An isoleucine at the end of a helix gives a binder two things to hold: a greasy side chain and a backbone open to hydrogen bonding. It belongs to our target, an XRE family transcriptional regulator from Bacillota.

Target sequence: MSTVAETVKRILDEQGRTQAWVIEKMNLINPGLHMEKSKFSAIAVGKRKMSSDELLTFCMALEVSPDEFIKKHDREKEVV

Starting nanobody, numbered sequentially along the chain: EVQLVESGGGLVQAGGSLRLSCVASGIILDGRILAWYRQPPGNERDWVATIFRGIIVAADSVKGRFTVSRDNAKNTLYLQMNSLEPEDTATYYCWDAELKIWGQGTLVTVSS

Here is the predicted structure of the unmutated complex.
């Protein structure tokens, strides 16, 4: 499972949000995405790449920073 | 009663700029998901841009030309439109995602 897929699942688990709920909110924020259950599920299991607009809109919907998608050791390298 | 009132529309030449305002009453705009939509003559309403907590997402057709801001002291949402094209001619509406309410709209006409 890709790092993006792991991060998406972790954030949803931490917030107790369903895929259905976040898909609805993402489409409310950015109707141009036309996000669907099958497309989001594929992202969540690592079978489909998440676009920049999809990632930003996901972060807006869940009120989290895009920094959640930066690898831990890359973040530590940049901070140090 | 909650109301959204758009203003600032008018006639502008291609390449010009215009700033639209949306003044809210009955709600506080800070912290809300707020959007601009537009309806070209004879067409359906199209999404333009959304602002939430200072982050903006916009339709590809307006990226780099339009920006959204909010003045919390005036309880007002703004749409700054630059490099206007005749295809931007439309009635522009502000919209609140939580209440799903629209303003009355303000007409923008872009002449060539």
């Amino acid at each position: 499972m890709s790092t993006v897929a792991e991060t998406v699942k972790r954030i949803l688990d931490e917030q107790g949000r369903t895929q259905a709920w976040v898909i609805e909110k993402m489409n409310l924020i950015n109707p141009g995405l036309h996000m669907e259950k099958s497309k989001f599920s594929a992202i969540a299991v690592g079978k489909r790449k998440m676009s920049s607009d999809e990632l930003l809109t996901f972060c807006m919907a869940l009120e989290v920073s895009p920094d959640e998608f930066i690898k831990k050791h890359d973040r530590e390298k940049e901070v140090v | 009663e909650v109301q959204l009132v758009e203003s600032g529309g008018g006639l502008v030449q291609a390449g010009g700029s215009l700033r639209l305002s949306c003044v809210a009453s009955g709600i506080i705009l800070d912290g809300r998901i707020l959007a601009w939509y537009r309806q070209p003559p004879g067409n359906e309403r199209d999404w333009v841009a959304t602002i939430f907590r200072g982050i903006i997402v916009a339709a590809d057709s307006v990226k780099g030309r339009f920006t959204v801001s909010r003045d919390n002291a005036k309880n007002t949402l703004y749409l700054q439109m630059n490099s206007l094209e005749p295809e931007d001619t439309a009635t522009y509406y502000c919209w609140d995602a939580e209440l799903k309410i629209w303003g009355q709209g303000t007409l923008v006409t872009v002449s060539s």

Nothing here is measured in a lab; the structures and the effect of every mutation are computed.

That isoleucine is the target's I29, and L56 and M60 extend the hydrophobic surface along another helix. The nanobody covers this patch mainly with CDR2. Each step mutates the best design so far and is compared with it.

Q: The nanobody's V57, in CDR2, rests on the target's I29, L56 and M60. Assume V57→E is introduced. Is binding predicted to drop?

A: Yes, steeply, so V57 stays. The variant finds no convincing pose, probably because burying a charge among hydrophobic side chains is costly.

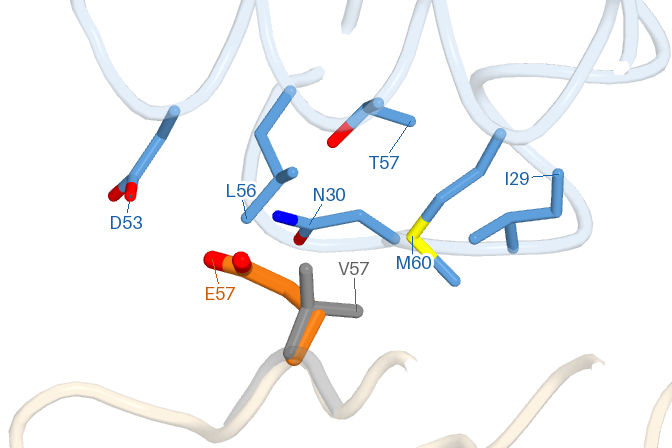
V57→E overlaid on the earlier pose near I29, L56 and M60, with the old side chain gray, the new one orange and target residues blue. Each close-up shows one of several predicted models, with close polar atoms joined by dashes; some don't hold up in repeat predictions, and the text doesn't count them.

Q: The nanobody's T50, also in CDR2, touches the target's I29 and hydrogen-bonds to its backbone. Is binding preserved with T50→I?

A: No, it is predicted to fall sharply, and we keep T50. No reliable pose emerges. Isoleucine is bulkier and lacks threonine's hydroxyl, and either could matter.

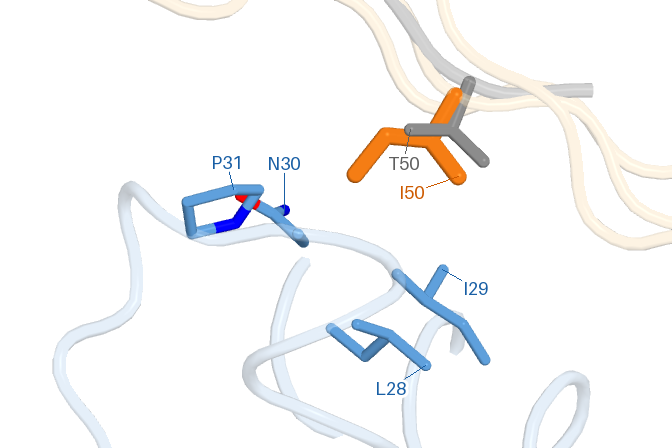
T50→I overlaid on the earlier pose beside L28, I29, N30 and P31.

Q: The nanobody's F52, in CDR2, lies against the target's M60 and E63. Is F52→H worth pursuing?

A: Yes, it is predicted to bind better, and we carry it forward. Histidine touches only M60, so the contacts don't explain the gain. Perhaps a smaller side chain fits this edge more easily.

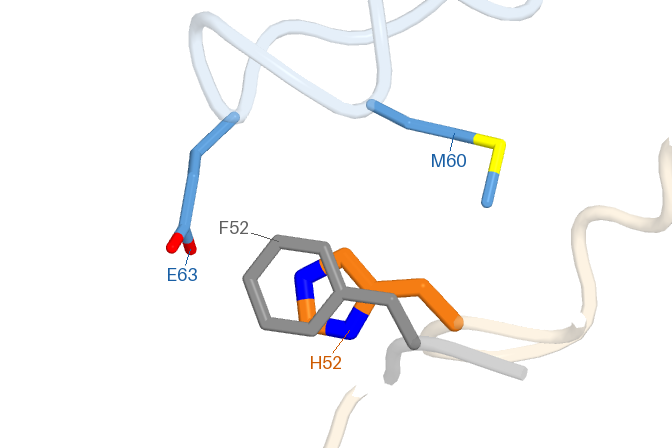
F52→H beside M60 and E63.

Q: The nanobody's H52 touches the target's M60, while E98 in CDR3 has no lasting contact. What does H52→L/E98→K do?

A: It leaves predicted binding about level, and neither mutation is kept. Leucine still meets M60, and lysine finds no steady partner. The nanobody's R53 loses its salt bridge to the target's E63, which suggests that pairing is dispensable.

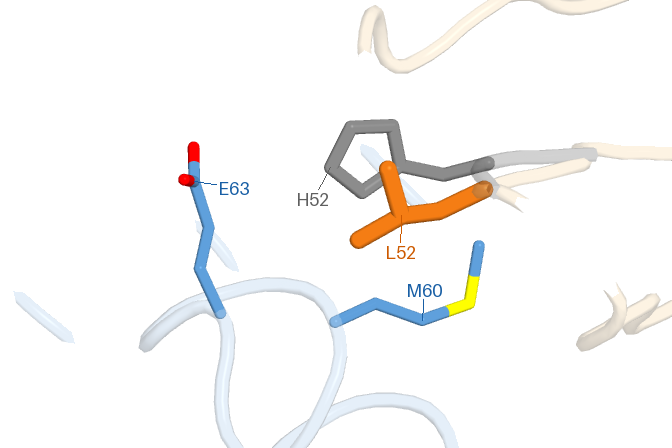
H52→L beside M60 and E63.

Q: The nanobody's V57 now sits against the target's N30, L56 and M60. Suppose we make V57→R. Is binding predicted to drop?

A: Yes, heavily, and valine stays. The placement becomes uncertain. Both charges have now failed here, so this spot probably needs something compact and nonpolar.

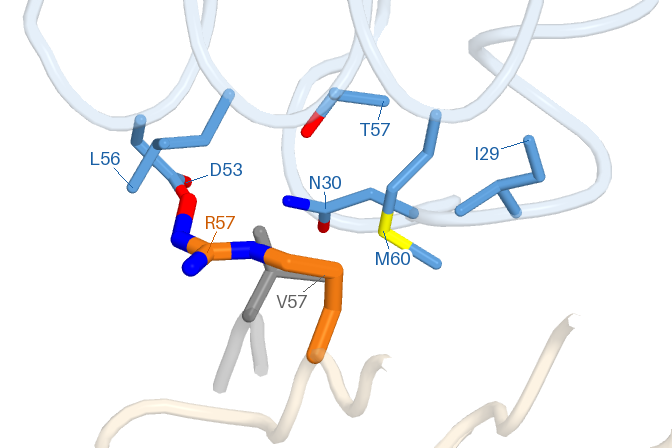
V57→R near N30, D53, L56 and M60.

Q: The nanobody's I55, in CDR2, contacts the target's L56, M60 and P66. Is binding preserved with I55→M?

A: Preserved and improved, by prediction, so we adopt it. Methionine keeps those partners and adds the target's C59, while the nanobody's H52 picks up E63. A longer, flexible chain plausibly reaches further into this hydrophobic patch.

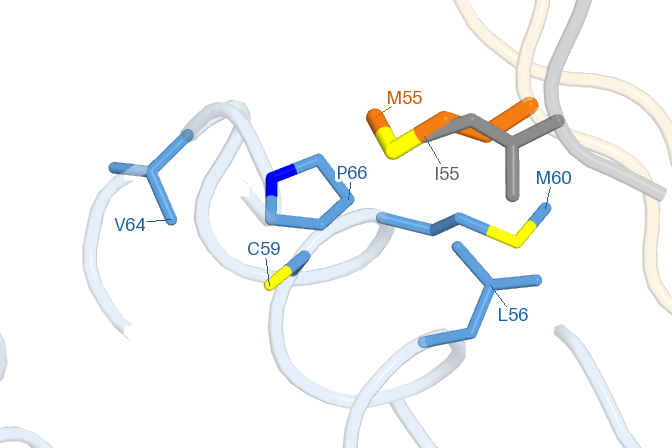
I55→M among L56, C59, M60 and P66.

Q: The nanobody's T50 now touches the target's M60 as well as I29, and keeps its hydrogen bond. Is T50→N worth pursuing?

A: No, it is predicted to bind far worse and is dropped. There is no dependable pose. Asparagine can hydrogen-bond too, so threonine's shape and methyl group probably also count.

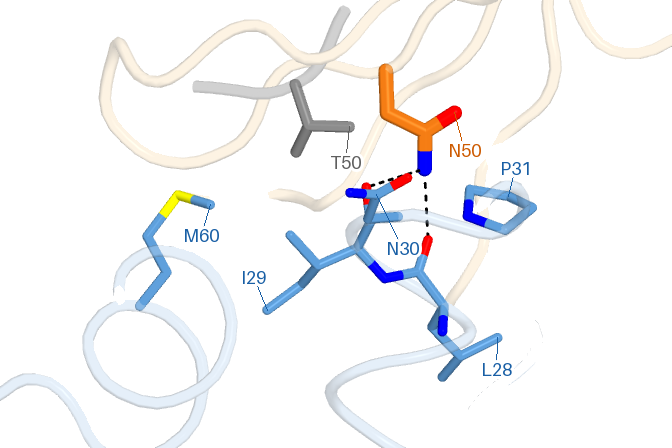
T50→N near I29, N30 and M60.

Q: The nanobody's T50 holds the target's I29 and M60, and its H52 meets M60 and E63. What does T50→N/H52→F do?

A: It greatly impairs predicted binding, and both are set aside. The pose shifts: asparagine bonds to the backbone of the target's L28 and I29 and touches P31, while phenylalanine lies on I29 and M60. The nanobody's I33 gains contacts, but its W47, M55 and V57 lose the target's N30, C59 and L56, respectively. The new bonds apparently cannot repay the disturbed packing.

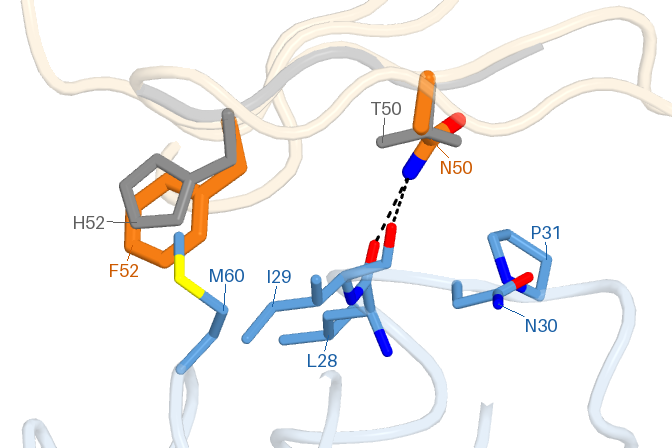
T50→N/H52→F near L28, I29, P31 and M60, with the old binder overlaid on the new pose.

Q: Take the nanobody's V57 again, against the target's N30, L56 and M60. With V57→F, is binding predicted to drop?

A: Yes, by a wide margin, so V57 remains. No clear pose is found. Phenylalanine is hydrophobic, so the likely trouble is that its ring lacks room.

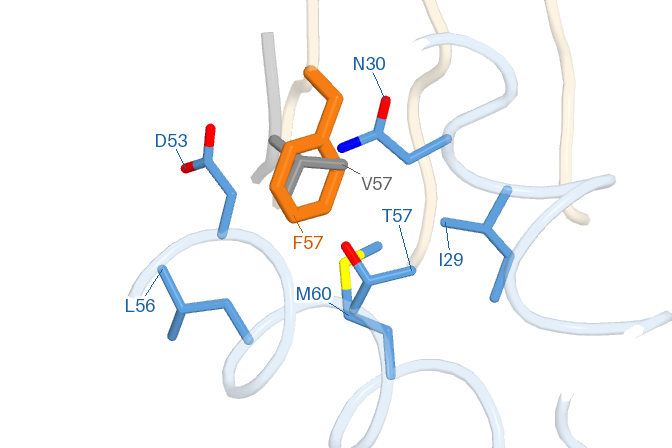
V57→F near I29, N30, L56 and M60.

Q: The nanobody's K100, in CDR3, has no persistent contact with the target. Is binding preserved with K100→M?

A: No, it is predicted to be much reduced, and lysine stays. Methionine has no steady partner either, so the contacts leave this loss unexplained.

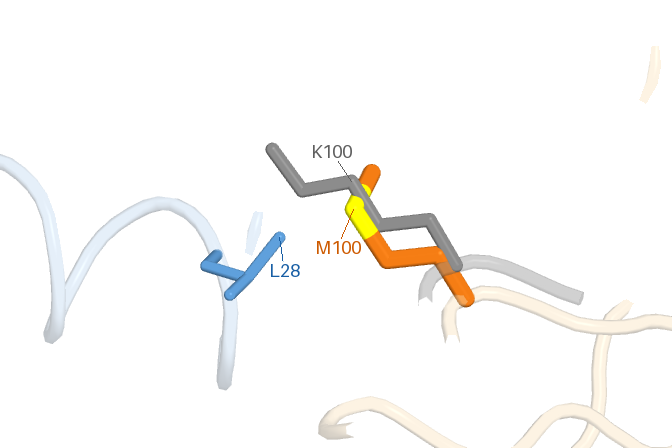
K100→M with the target's L28.

Q: The nanobody's H52 touches the target's M60 and E63, and A97 in CDR3 touches L28. Is H52→L/A97→L worth pursuing?

A: Yes, it is predicted to bind better, and both go forward. L52 keeps the same partners, while L97 reaches the target's I29 as well as L28; the nanobody's W95 lets go of L28. Fuller hydrophobic cover from L97 is a plausible reason, though the pairing prevents us from crediting either mutation alone.

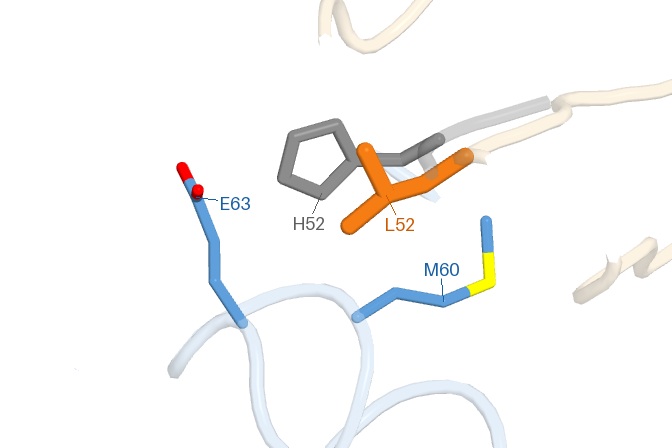
H52→L, one of the paired mutations, beside M60 and E63.

Q: The nanobody's M55 nestles among the target's L56, C59, M60 and P66. What does M55→W do?

A: It leaves predicted binding essentially unchanged, so methionine stays. Tryptophan trades C59 for the target's V64 and S65, and the nanobody's D60 no longer sits close to the like-charged D53 of the target. This position seems to have room for bulk without rewarding it.

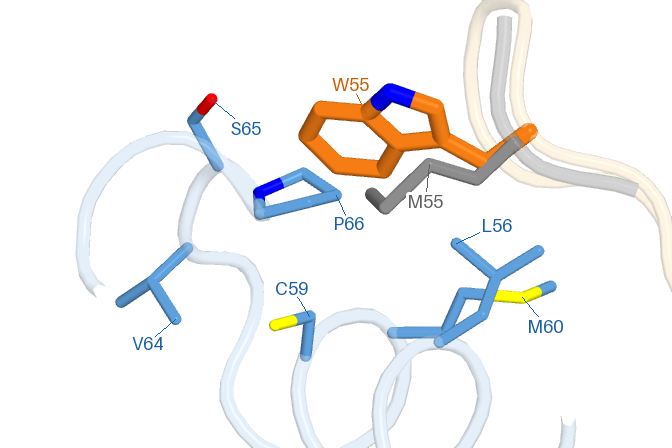
M55→W among L56, C59, M60, V64, S65 and P66.

Q: The nanobody's T50 grips the target's I29 and M60, and its L52 touches M60 and E63. Assume T50→V/L52→M. Is binding predicted to drop?

A: Yes, severely, and neither is kept. The pose becomes unreliable. Valine has threonine's shape without its hydroxyl, so a lost hydrogen bond is the natural suspect, though methionine may contribute.

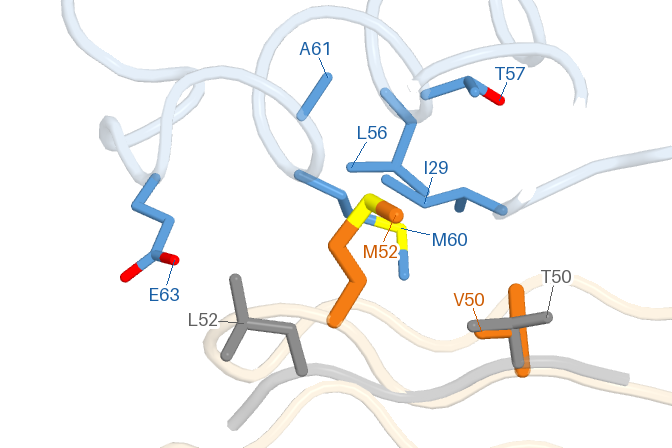
T50→V/L52→M overlaid on the earlier pose near I29, M60 and E63.

Q: The nanobody's L52 meets the target's M60 and E63, and its M55 meets L56, C59, M60 and P66. Is binding preserved with L52→H/M55→I?

A: No, it is predicted to be reduced, so L52 and M55 stay. Histidine keeps both partners, but isoleucine misses C59. That fits the earlier gain from methionine, although two positions change here.

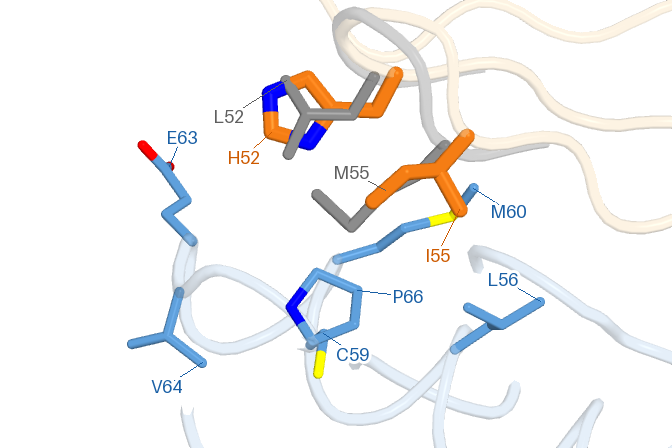
L52→H/M55→I near L56, C59, M60, E63 and P66.

Q: With the nanobody's T50 still on the target's I29 and M60, and L52 on M60 and E63, is T50→V/L52→N worth pursuing?

A: No, it is predicted to bind far worse, and we discard it. The variant cannot be placed with confidence. T50→V has now failed with two different companions, which points toward it without isolating it.

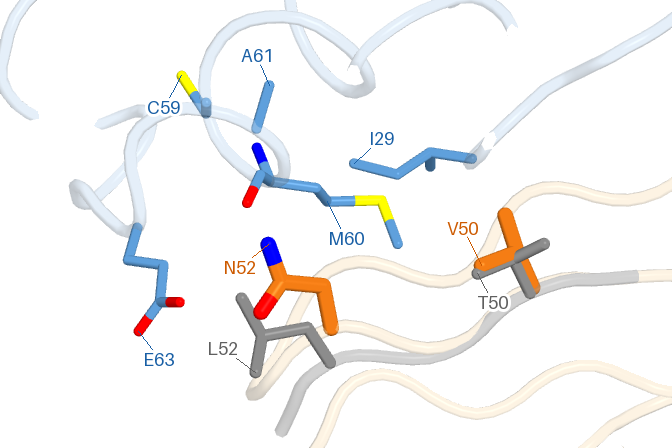
T50→V/L52→N overlaid on the earlier pose near I29, M60 and E63.

Q: The nanobody's I33, in CDR1, leans on the target's I29, and its V57 on N30, L56 and M60. What does I33→G/V57→P do?

A: It badly impairs predicted binding, and both original residues stay. No trustworthy pose results. Glycine removes a hydrophobic side chain and proline may distort CDR2; either could be responsible.

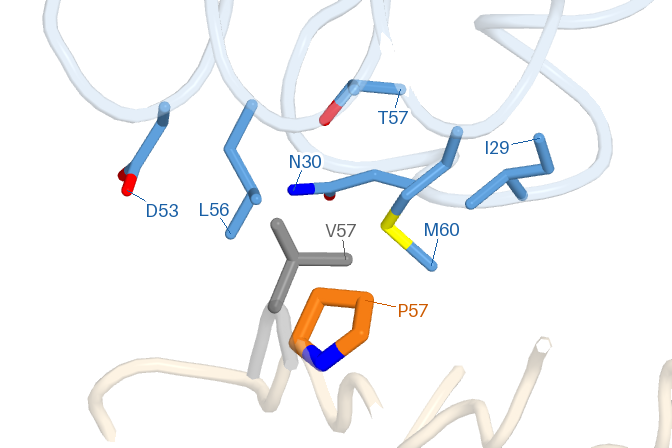
V57→P, one of the paired mutations, near I29, N30, L56 and M60.

Q: The nanobody's T50 bonds to the backbone of the target's I29 and touches M60. Suppose we make T50→D. Is binding predicted to drop?

A: Yes, a great deal, so threonine stays. Aspartate still touches I29 but loses the hydrogen bond and M60, and the nanobody's V57 loses the target's N30. A charged carboxylate probably suits this greasy spot poorly, and it cannot donate a hydrogen bond.

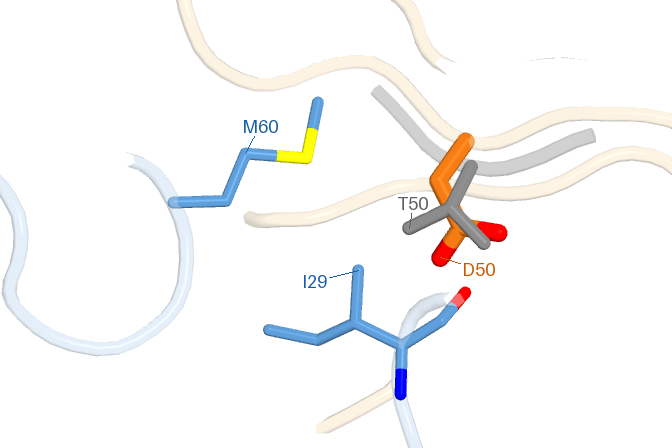
T50→D beside I29 and M60.

The best design overall comes from step 11 and differs from the start by F52→L/I55→M/A97→L. It is predicted to bind far better than the starting nanobody, with a confidently modelled interface.

Final sequence: EVQLVESGGGLVQAGGSLRLSCVASGIILDGRILAWYRQPPGNERDWVATILRGMIVAADSVKGRFTVSRDNAKNTLYLQMNSLEPEDTATYYCWDLELKIWGQGTLVTVSS

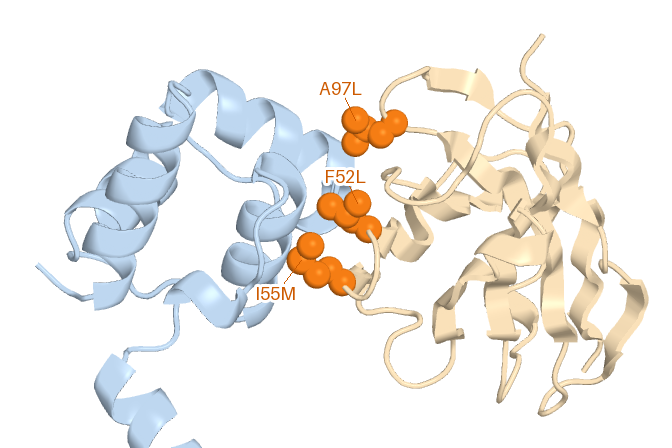
The final complex, with the target pale blue, the nanobody pale orange and side chains that differ from the start as orange spheres.

So what does this target want? The predictions favor close hydrophobic cover of its L28, I29, L56 and M60, anchored by hydrogen bonds from the nanobody's T50 and W47 to the I29 backbone. On the nanobody, they favor threonine at 50, small and able both to pack and to donate a bond, and compact, nonpolar valine at 57. Position 55 suits methionine reaching toward the target's C59, and tolerates tryptophan. Leucines at 52 and 97 work well together, with I33 also covering the target's I29. The nanobody's K63 keeps a salt bridge to the target's D53, though no step tests it.

The predictions argue against charge or bulk at nanobody position 57, against every replacement tried for T50, and against assuming that a residue without steady contacts, such as K100, is free to change.